Nanobody substitutions against an NYN domain-containing protein

Target, an NYN domain-containing protein: MGGNGRPGWRWLDLRALATSIVAARPEWRDSHVARVVYCTTPIDGASNPSGAADQEIYLRALRAAKAVDEITKGRYITKIVKAPLAVRGPKGQAILAAPTWPVMVQDPAGQPVPDARFLVSVAQREEKGSDVNVASHLLLDLLHQRITAAVVISNDSDLAFPVAQARELIPVGMVNPSKNYTAGALRGSPHAGVGRHWWRSLRDTDLTAAQLPVQIGAITRPPGW

Starting nanobody binder, numbered sequentially along its chain: QVQLQESGGGLVQPGGSLRLSCAASGFTSSILGMRWYRQAPGEEREFVAFIQAKMNYTNYADSVKGRFTISRDNGKNTLYLQMNSLKPEDTAVYFCVAFTVLFQKSWGQGTQVTVSS

Co-folded model of the target and the binder:
Amino acid sequence: MGGNGRPGWRWLDLRALATSIVAARPEWRDSHVARVVYCTTPIDGASNPSGAADQEIYLRALRAAKAVDEITKGRYITKIVKAPLAVRGPKGQAILAAPTWPVMVQDPAGQPVPDARFLVSVAQREEKGSDVNVASHLLLDLLHQRITAAVVISNDSDLAFPVAQARELIPVGMVNPSKNYTAGALRGSPHAGVGRHWWRSLRDTDLTAAQLPVQIGAITRPPGW
Amino acid sequence: QVQLQESGGGLVQPGGSLRLSCAASGFTSSILGMRWYRQAPGEEREFVAFIQAKMNYTNYADSVKGRFTISRDNGKNTLYLQMNSLKPEDTAVYFCVAFTVLFQKSWGQGTQVTVSS
């Protein structure tokens, strides 16, 4: 998302945000933001037509304001996933469900099968591509030797391996856009690889200070943004 | 595969200077960056300096900034570490490391630097 989703903070100038984050680092103050990449997943217009329309307005605003250099889109898919049936254990852990009233299992001779387990087919909506797109852009810019440092705005622990590889060649700053947790896998050691890695949380003041103009040519901020 | 051979280590007095060299051979066009590490007896390896293969970007550990300079020749596959104002705590085996495409590392055998009072 282009912010934390709250009204008045969603109209985010991504280049201004990146610039202010870099300027706040003493070691990076002589640096410039060479490339801003926004990896996002389109809102499904069939299930949320106003959200999809507002997102399209925002993406056009980002391009018109030159607030981003690349937008790369993921997608949602729904697939059937087979998984073992589980119940919640006393410590919140998953415990495989065993046959018990009212669902019992018998063999062909009519005998109980108390160690039977259940494989359940469920429909699962899965976001595809946004993590992969972030990792791919980071690593491609590294392999093309276009950058000497990176800021990654994400708290997705699936990025841990790509970020660790980048840290072998450049300093990496991680910015956690959520308020709920910091993924330990993304912190790593500040001294790993080439060193000078850092992390921080995204603050409300970062968002409010980095807003696009309400009007950009013919493009107007959607109501409630 | 990339092969690395360090040279230029030796014994030096505190305040002295040494220049380490690291000759790269093999598939050197695959190198993305090169790095010096050092390891004192009984300690873990410590980052010293880094240079990118294409961009004119270098980075140094705080303990060596202003005293050490990493460089490479323009037409040769040779990495240098110029070490000035050497201190006894700089005593270590110095390793050259090349990072290649697919993020693979190639290490040299190391060269001993001893700074004795």
């Amino acid at each position: 998302m282009g912010g934390n989703g709250r009204p008045g903070w969603r109209w985010l100038d991504l280049r201004a945000l990146a610039t202010s984050i870099v300027a706040a680092r003493p070691e990076w103050r002589d640096s410039h933001v060479a490339r801003v990449v926004y990896c996002t997943t389109p809102i499904d217009g069939a299930s949320n037509p106003s959200g999809a329309a507002d997102q399209e307005i925002y993406l056009r605003a980002l391009r018109a304001a030159k607030a981003v250099d690349e937008i790369t889109k993921g997608r949602y898919i729904t697939k059937i996933v087979k998984a073992p049936l589980a119940v919640r254990g006393p410590k919140g852990q998953a415990i495989l469900a065993a046959p018990t009233w009212p669902v019992m299992v018998q063999d062909p001779a009519g005998q109980p099968v108390p160690d039977a387990r259940f494989l359940v087919s469920v429909a699962q909506r899965e976001e595809k591509g946004s993590d992969v797109n972030v990792a791919s852009h980071l690593l491609l810019d590294l392999l093309h030797q276009r950058i000497t440092a990176a800021v990654v705005i994400s708290n997705d622990s699936d990025l841990a391996f790509p970020v660790a590889q980048a840290r072998e060649l450049i300093p990496v700053g991680m910015v956690n856009p959520s308020k709920n947790y910091t993924a330990g896998a993304l912190r790593g050691s500040p001294h790993a690889g080439v060193g000078r890695h850092w992390w921080r949380s995204l603050r409300d003041t970062d968002l409010t200070a980095a807003q696009l103009p309400v009007q950009i040519g013919a493009i107007t901020r959607p109501p409630g943004w | 595969q990339v092969q690395l051979q360090e040279s230029g280590g030796g014994l030096v007095q505190p305040g002295g200077s040494l220049r380490l060299s690291c000759a790269a051979s093999g598939f050197t066009s695959s190198i993305l960056g090169m790095r010096w590490y050092r390891q004192a007896p009984g300690e873990e390896r410590e980052f010293v300096a880094f240079i990118q293969a294409k961009m004119n970007y270098t980075n140094y550990a705080d303990s060596v900034k202003g005293r050490f300079t990493i460089s490479r020749d323009n037409g040769k596959n040779t990495l240098y570490l110029q070490m000035n104002s050497l201190k006894p705590e700089d005593t270590a085996v110095y390793f050259c490391v090349a990072f290649t495409v697919l993020f693979q590392k190639s290490w040299g055998q190391g060269t001993q630097v001893t700074v004795s009072s």

All structures and outcomes here come from computation, not from measurements of binding.

1. Q: What does p.Lys54Pro in the binder's CDR2 do? A: The modelled interface deteriorates, so the starting design remains the template, the best design so far and the basis of the next variant. Lys54 rests against target Gln145 and hydrogen-bonds to it through its own backbone, whereas the proline variant cannot be placed reliably. Proline lacks a backbone NH and restricts loop shape, either of which could disturb this contact.

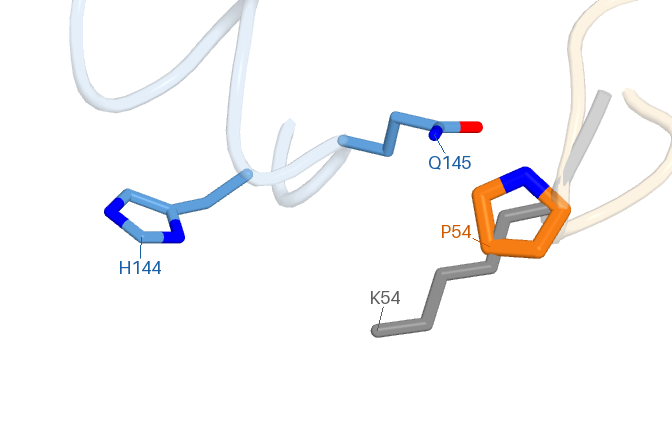
Close-up of p.Lys54Pro laid onto the template's pose, with the old side chain gray, the new one orange, and target His144 and Gln145 blue. Here and below, any dashes link polar atoms that lie close in one sampled model; the text counts only contacts that most of the models share.

2. Q: How do p.Leu32Ile and p.Gly33Gln in CDR1 fare together with p.Gln52Met and p.Asn56Gly in CDR2? A: They are predicted to improve binding, and all four enter the template. Gly33 only grazes target Leu169, while Gln33 packs against it and hydrogen-bonds to its backbone. Ile32 keeps target Gln145 and Leu169 but loses Leu143. Met52 trades a hydrogen bond to the backbone of target Ile147 for glancing contacts, and position 56 has no stable partner before or after. Binder Arg35, Phe50 and Asn59 also give up contacts. Gln33 is a plausible source of the gain, but this variant cannot separate the substitutions.

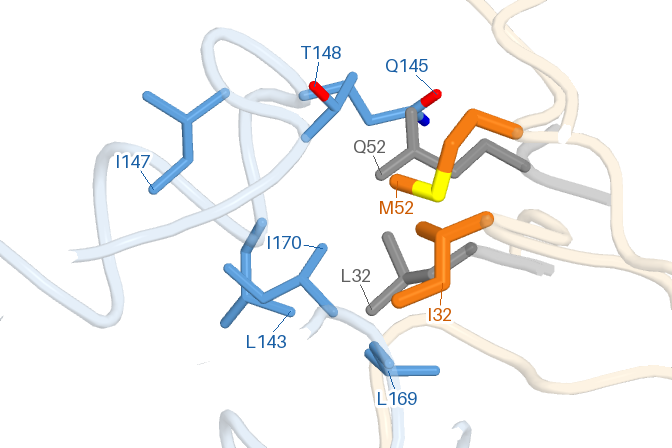
The p.Leu32Ile and p.Gln52Met sites with target Leu143, Gln145, Ile147 and Leu169.

3. Q: What follows from p.Phe99Val in CDR3? A: The modelled interface deteriorates sharply, and the template keeps Phe99. Its ring lies against Leu169 on a target helix; with valine, no dependable binding arrangement emerges. The short, branched side chain probably cannot reach far enough to cover that leucine.

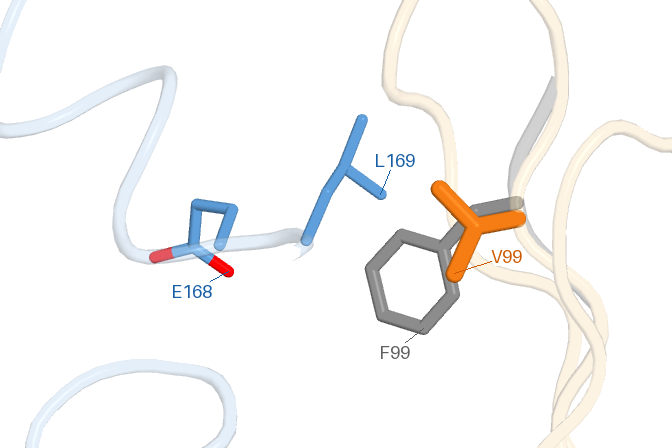
The p.Phe99Val site with target Glu168 and Leu169.

4. Q: How does CDR1 respond to p.Ile32Met? A: This substitution is predicted to impair binding, so Ile32 stays. Isoleucine contacts target Gln145 and Leu169, while the methionine variant's placement is uncertain. Both residues are hydrophobic, which suggests that shape matters and that a longer, more flexible chain fits less well.

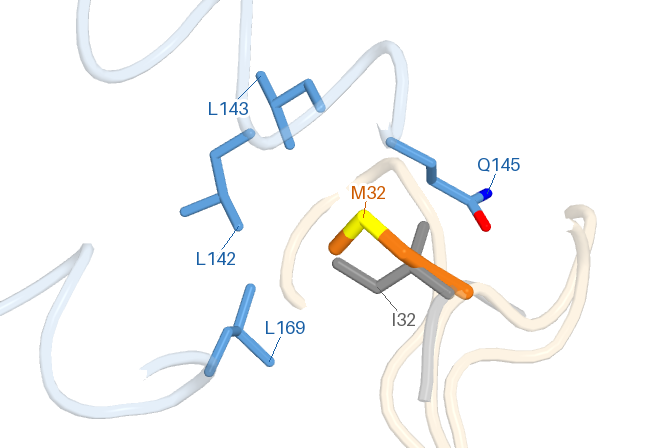
The p.Ile32Met site with target Leu142, Leu143, Gln145 and Leu169.

5. Q: What is the effect of p.Asn59Asp in CDR2? A: Predicted binding is about the same, and the template retains Asn59. A hydrogen bond to target Arg196 becomes a salt bridge. The added attraction may be offset by the cost of stripping water from charged groups.

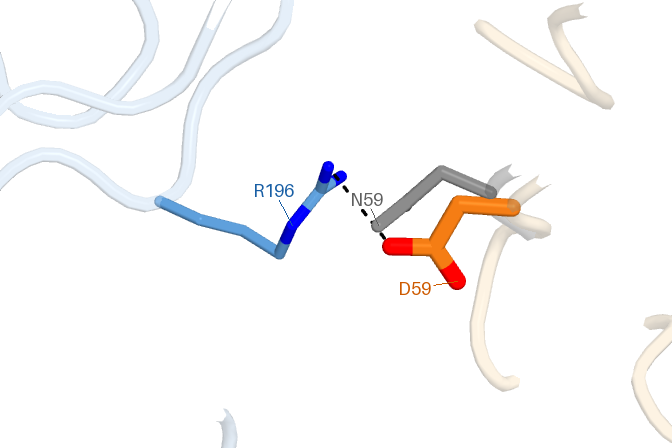
The p.Asn59Asp site with target Arg196.

6. Q: What happens when p.Ile32Val, p.Tyr57Met, p.Asn59Gly and p.Phe103Gln alter all three CDRs? A: The modelled interface deteriorates greatly, and none is kept. In the template, Ile32 touches target Gln145 and Leu169, Tyr57 touches target Thr148, and Asn59 hydrogen-bonds to target Arg196. Binder Phe103 covers target Leu143, Gln165 and Leu169. The variant has no trustworthy placement. Smaller side chains and a polar replacement for the Phe103 ring could undermine these contacts, but no single substitution can be blamed.

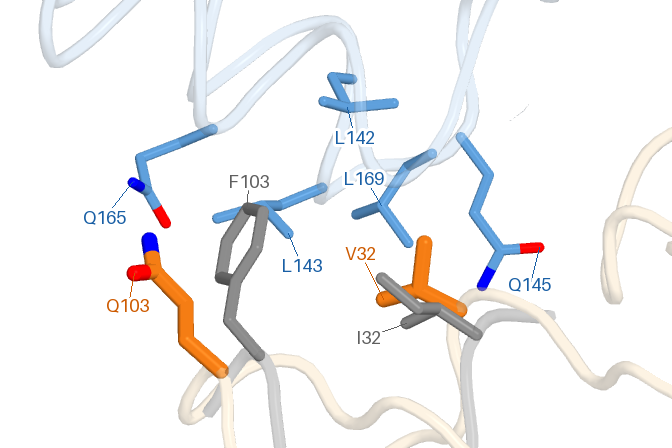
The p.Ile32Val and p.Phe103Gln sites with target Leu143, Gln145, Gln165 and Leu169.

7. Q: What does p.Phe103Tyr in CDR3 do alone? A: It is predicted to impair binding severely, leaving the template as it is. Phe103 sits against target Leu143, Gln165 and Leu169, but with tyrosine the binder's position becomes unclear. The only addition is a hydroxyl, so this leucine-rich helical patch probably accommodates the extra polarity or length poorly.

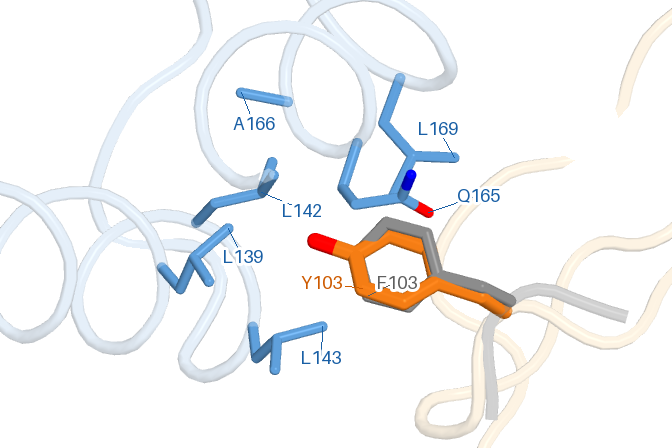
The p.Phe103Tyr site with target Leu139, Leu142, Leu143, Gln165, Ala166 and Leu169.

8. Q: How does p.Met55Tyr in CDR2 fare? A: The modelled interface improves greatly, and Tyr55 joins the template. Met55 spans target Gln145, Arg146 and Thr148, whereas tyrosine rests on Gln145 alone. Elsewhere, binder Phe47 gains contact with target Val194 and Arg196, and binder Phe50 with target Thr148, while binder Asp62 loses its salt bridge to Arg196. The benefit may come from how the surrounding surface settles as much as from the new ring.

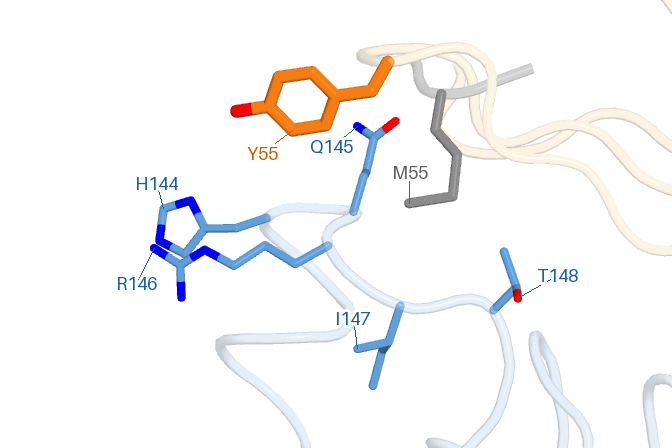
The p.Met55Tyr site with target Gln145, Arg146, Ile147 and Thr148.

9. Q: What comes of p.Gln33His in CDR1? A: Predicted binding is strongly impaired, so the template holds on to Gln33. Glutamine lies against target Leu169 and hydrogen-bonds to its backbone; the histidine variant yields no reliable complex. Histidine can also form hydrogen bonds, but its rigid ring may not offer one at the same reach and angle.

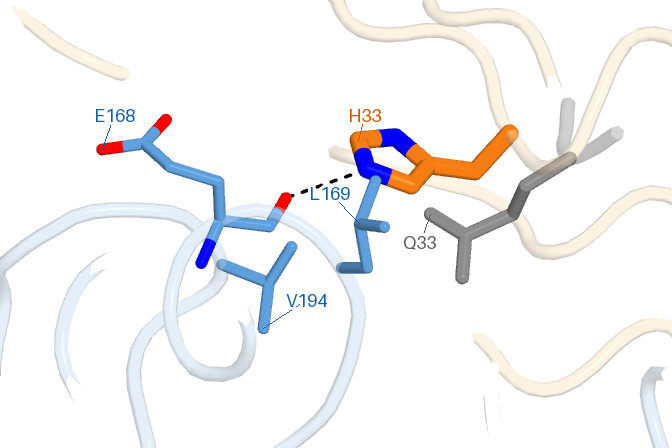
The p.Gln33His site with target Glu168, Leu169 and Val194.

10. Q: What is the effect of p.Tyr57Leu in CDR2? A: It is predicted to improve binding, and this variant becomes the template. Tyr57 by now leans on target Arg146, while leucine contacts both Arg146 and Thr148. A compact aliphatic side chain seems to fit this target loop more closely than the ring does.

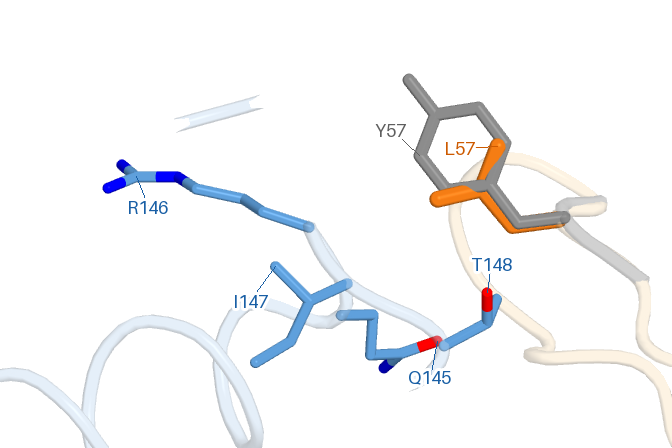
The p.Tyr57Leu site with target Gln145, Arg146, Ile147 and Thr148.

11. Q: What does p.Leu57Arg do at the same position? A: The modelled interface deteriorates, and Leu57 remains. Arginine keeps the contact with target Thr148 but replaces packing against target Arg146 with a hydrogen bond to its backbone. That bond may not repay the lost packing and the cost of bringing two positive side chains near each other.

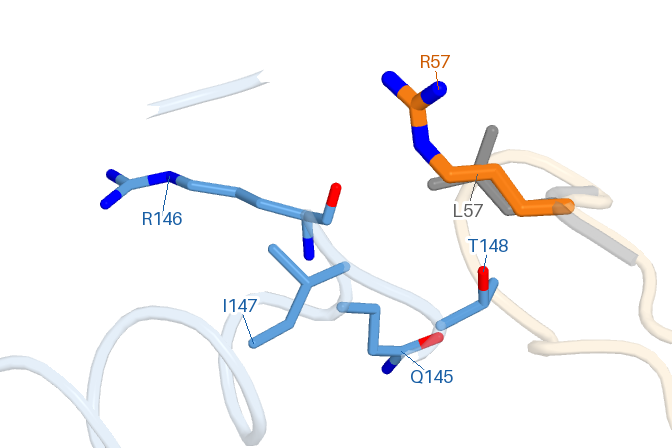
The p.Leu57Arg site with target Gln145, Arg146, Ile147 and Thr148.

12. Q: How does CDR3 respond to p.Phe103Met? A: The modelled interface holds roughly level, and the template keeps Phe103. Methionine preserves the contacts with target Glu168 and Leu169 but loses those with Leu143 and Gln165. Set beside the tyrosine result, this suggests that nonpolar character matters more here than an aromatic ring.

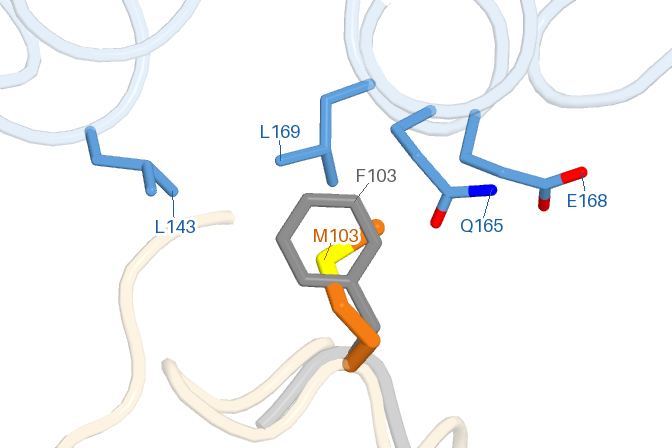
The p.Phe103Met site with target Leu143, Gln165, Glu168 and Leu169.

13. Q: What happens with p.Met52Gln, p.Tyr55Leu and p.Leu57Gln in CDR2, plus p.Phe103Tyr in CDR3? A: Together they are predicted to impair binding greatly, and the template is unchanged. The binder shifts on the target. Gln52 hydrogen-bonds to the backbone of target Leu169, where Met52 touches target Gln145. Position 55 moves from target Gln145 to Arg146, Ile147 and Thr148, and Gln57 retains only target Thr148. Tyr103 keeps its neighbours and adds a hydrogen bond to the backbone of target Gln165. Meanwhile, binder Ile32 loses target Leu143, and binder Phe47 loses target Val194 and Arg196. The new hydrogen bonds apparently do not compensate. Tyr103 is a suspect because it is harmful alone in variant 7, though its share here is unknown.

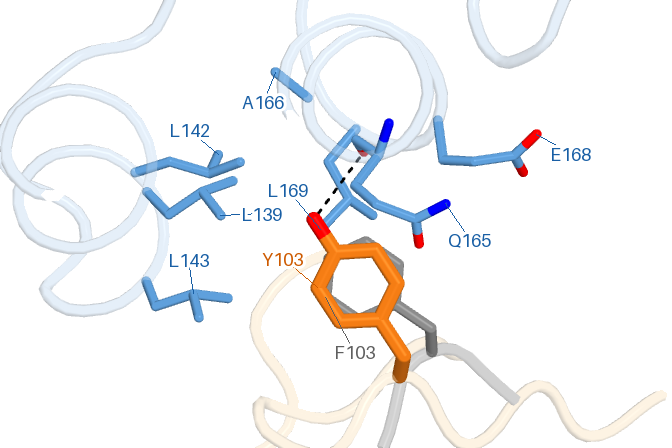
The p.Phe103Tyr site in the combined variant with target Leu143, Gln165, Glu168 and Leu169.

14. Q: What follows from p.Ala53Val in CDR2? A: Predicted binding is essentially unchanged, so Ala53 stays. Both residues hydrogen-bond to target Gln145 through their own backbone, which may explain why the side chain makes little difference. Binder Ile32 loses its contact with target Leu143 at no evident cost.

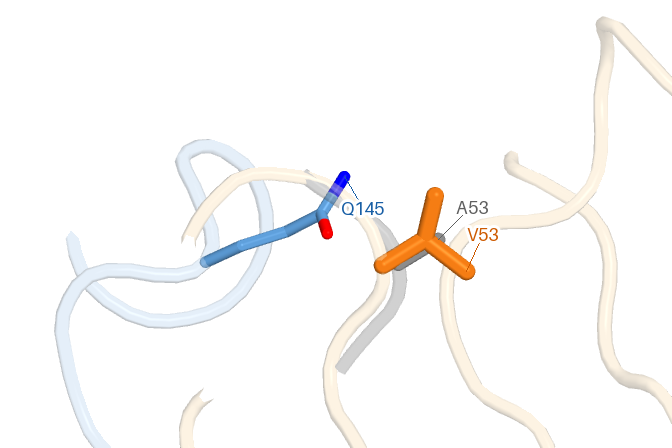
The p.Ala53Val site with target Gln145.

The best design overall carries p.Leu32Ile, p.Gly33Gln, p.Gln52Met, p.Met55Tyr, p.Asn56Gly and p.Tyr57Leu. Its interface is modelled with confidence, and it is predicted to bind far better than the starting design.

Its sequence: QVQLQESGGGLVQPGGSLRLSCAASGFTSSIIQMRWYRQAPGEEREFVAFIMAKYGLTNYADSVKGRFTISRDNGKNTLYLQMNSLKPEDTAVYFCVAFTVLFQKSWGQGTQVTVSS

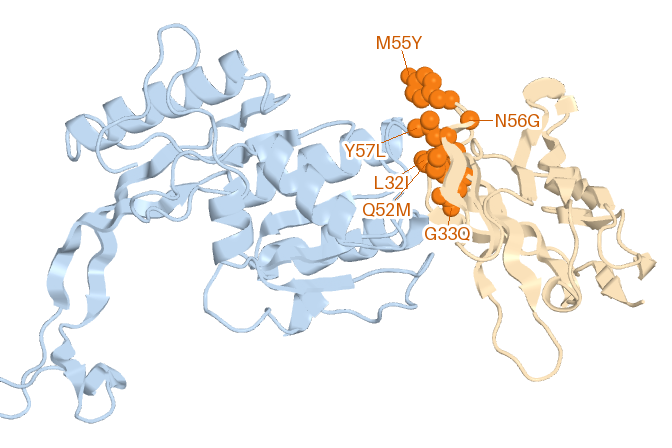
The whole final complex, with the target pale blue, the binder pale orange and the side chains that differ from the start as orange spheres.

What does this target want from a binder? The predictions favor hydrophobic cover over the helical surface around target Leu143 and Leu169. On the binder, that means isoleucine over methionine at 32, phenylalanine over valine at 99, and nonpolar phenylalanine or methionine at 103. Beside them, binder Gln33 reaches the backbone of target Leu169, and histidine is a poor replacement.

Along the target loop from Gln145 to Thr148, the predictions favor backbone hydrogen bonds from binder positions 53 and 54, tyrosine at 55 and compact leucine at 57. Binder Phe47 and Phe50 extend the modelled packing to target Val194, although neither is varied here. Binder position 53 accepts alanine or valine, and 59 accepts asparagine or aspartate. The predictions argue against proline at 54, arginine at 57 and tyrosine at 103, and against giving up close packing merely to add a hydrogen bond.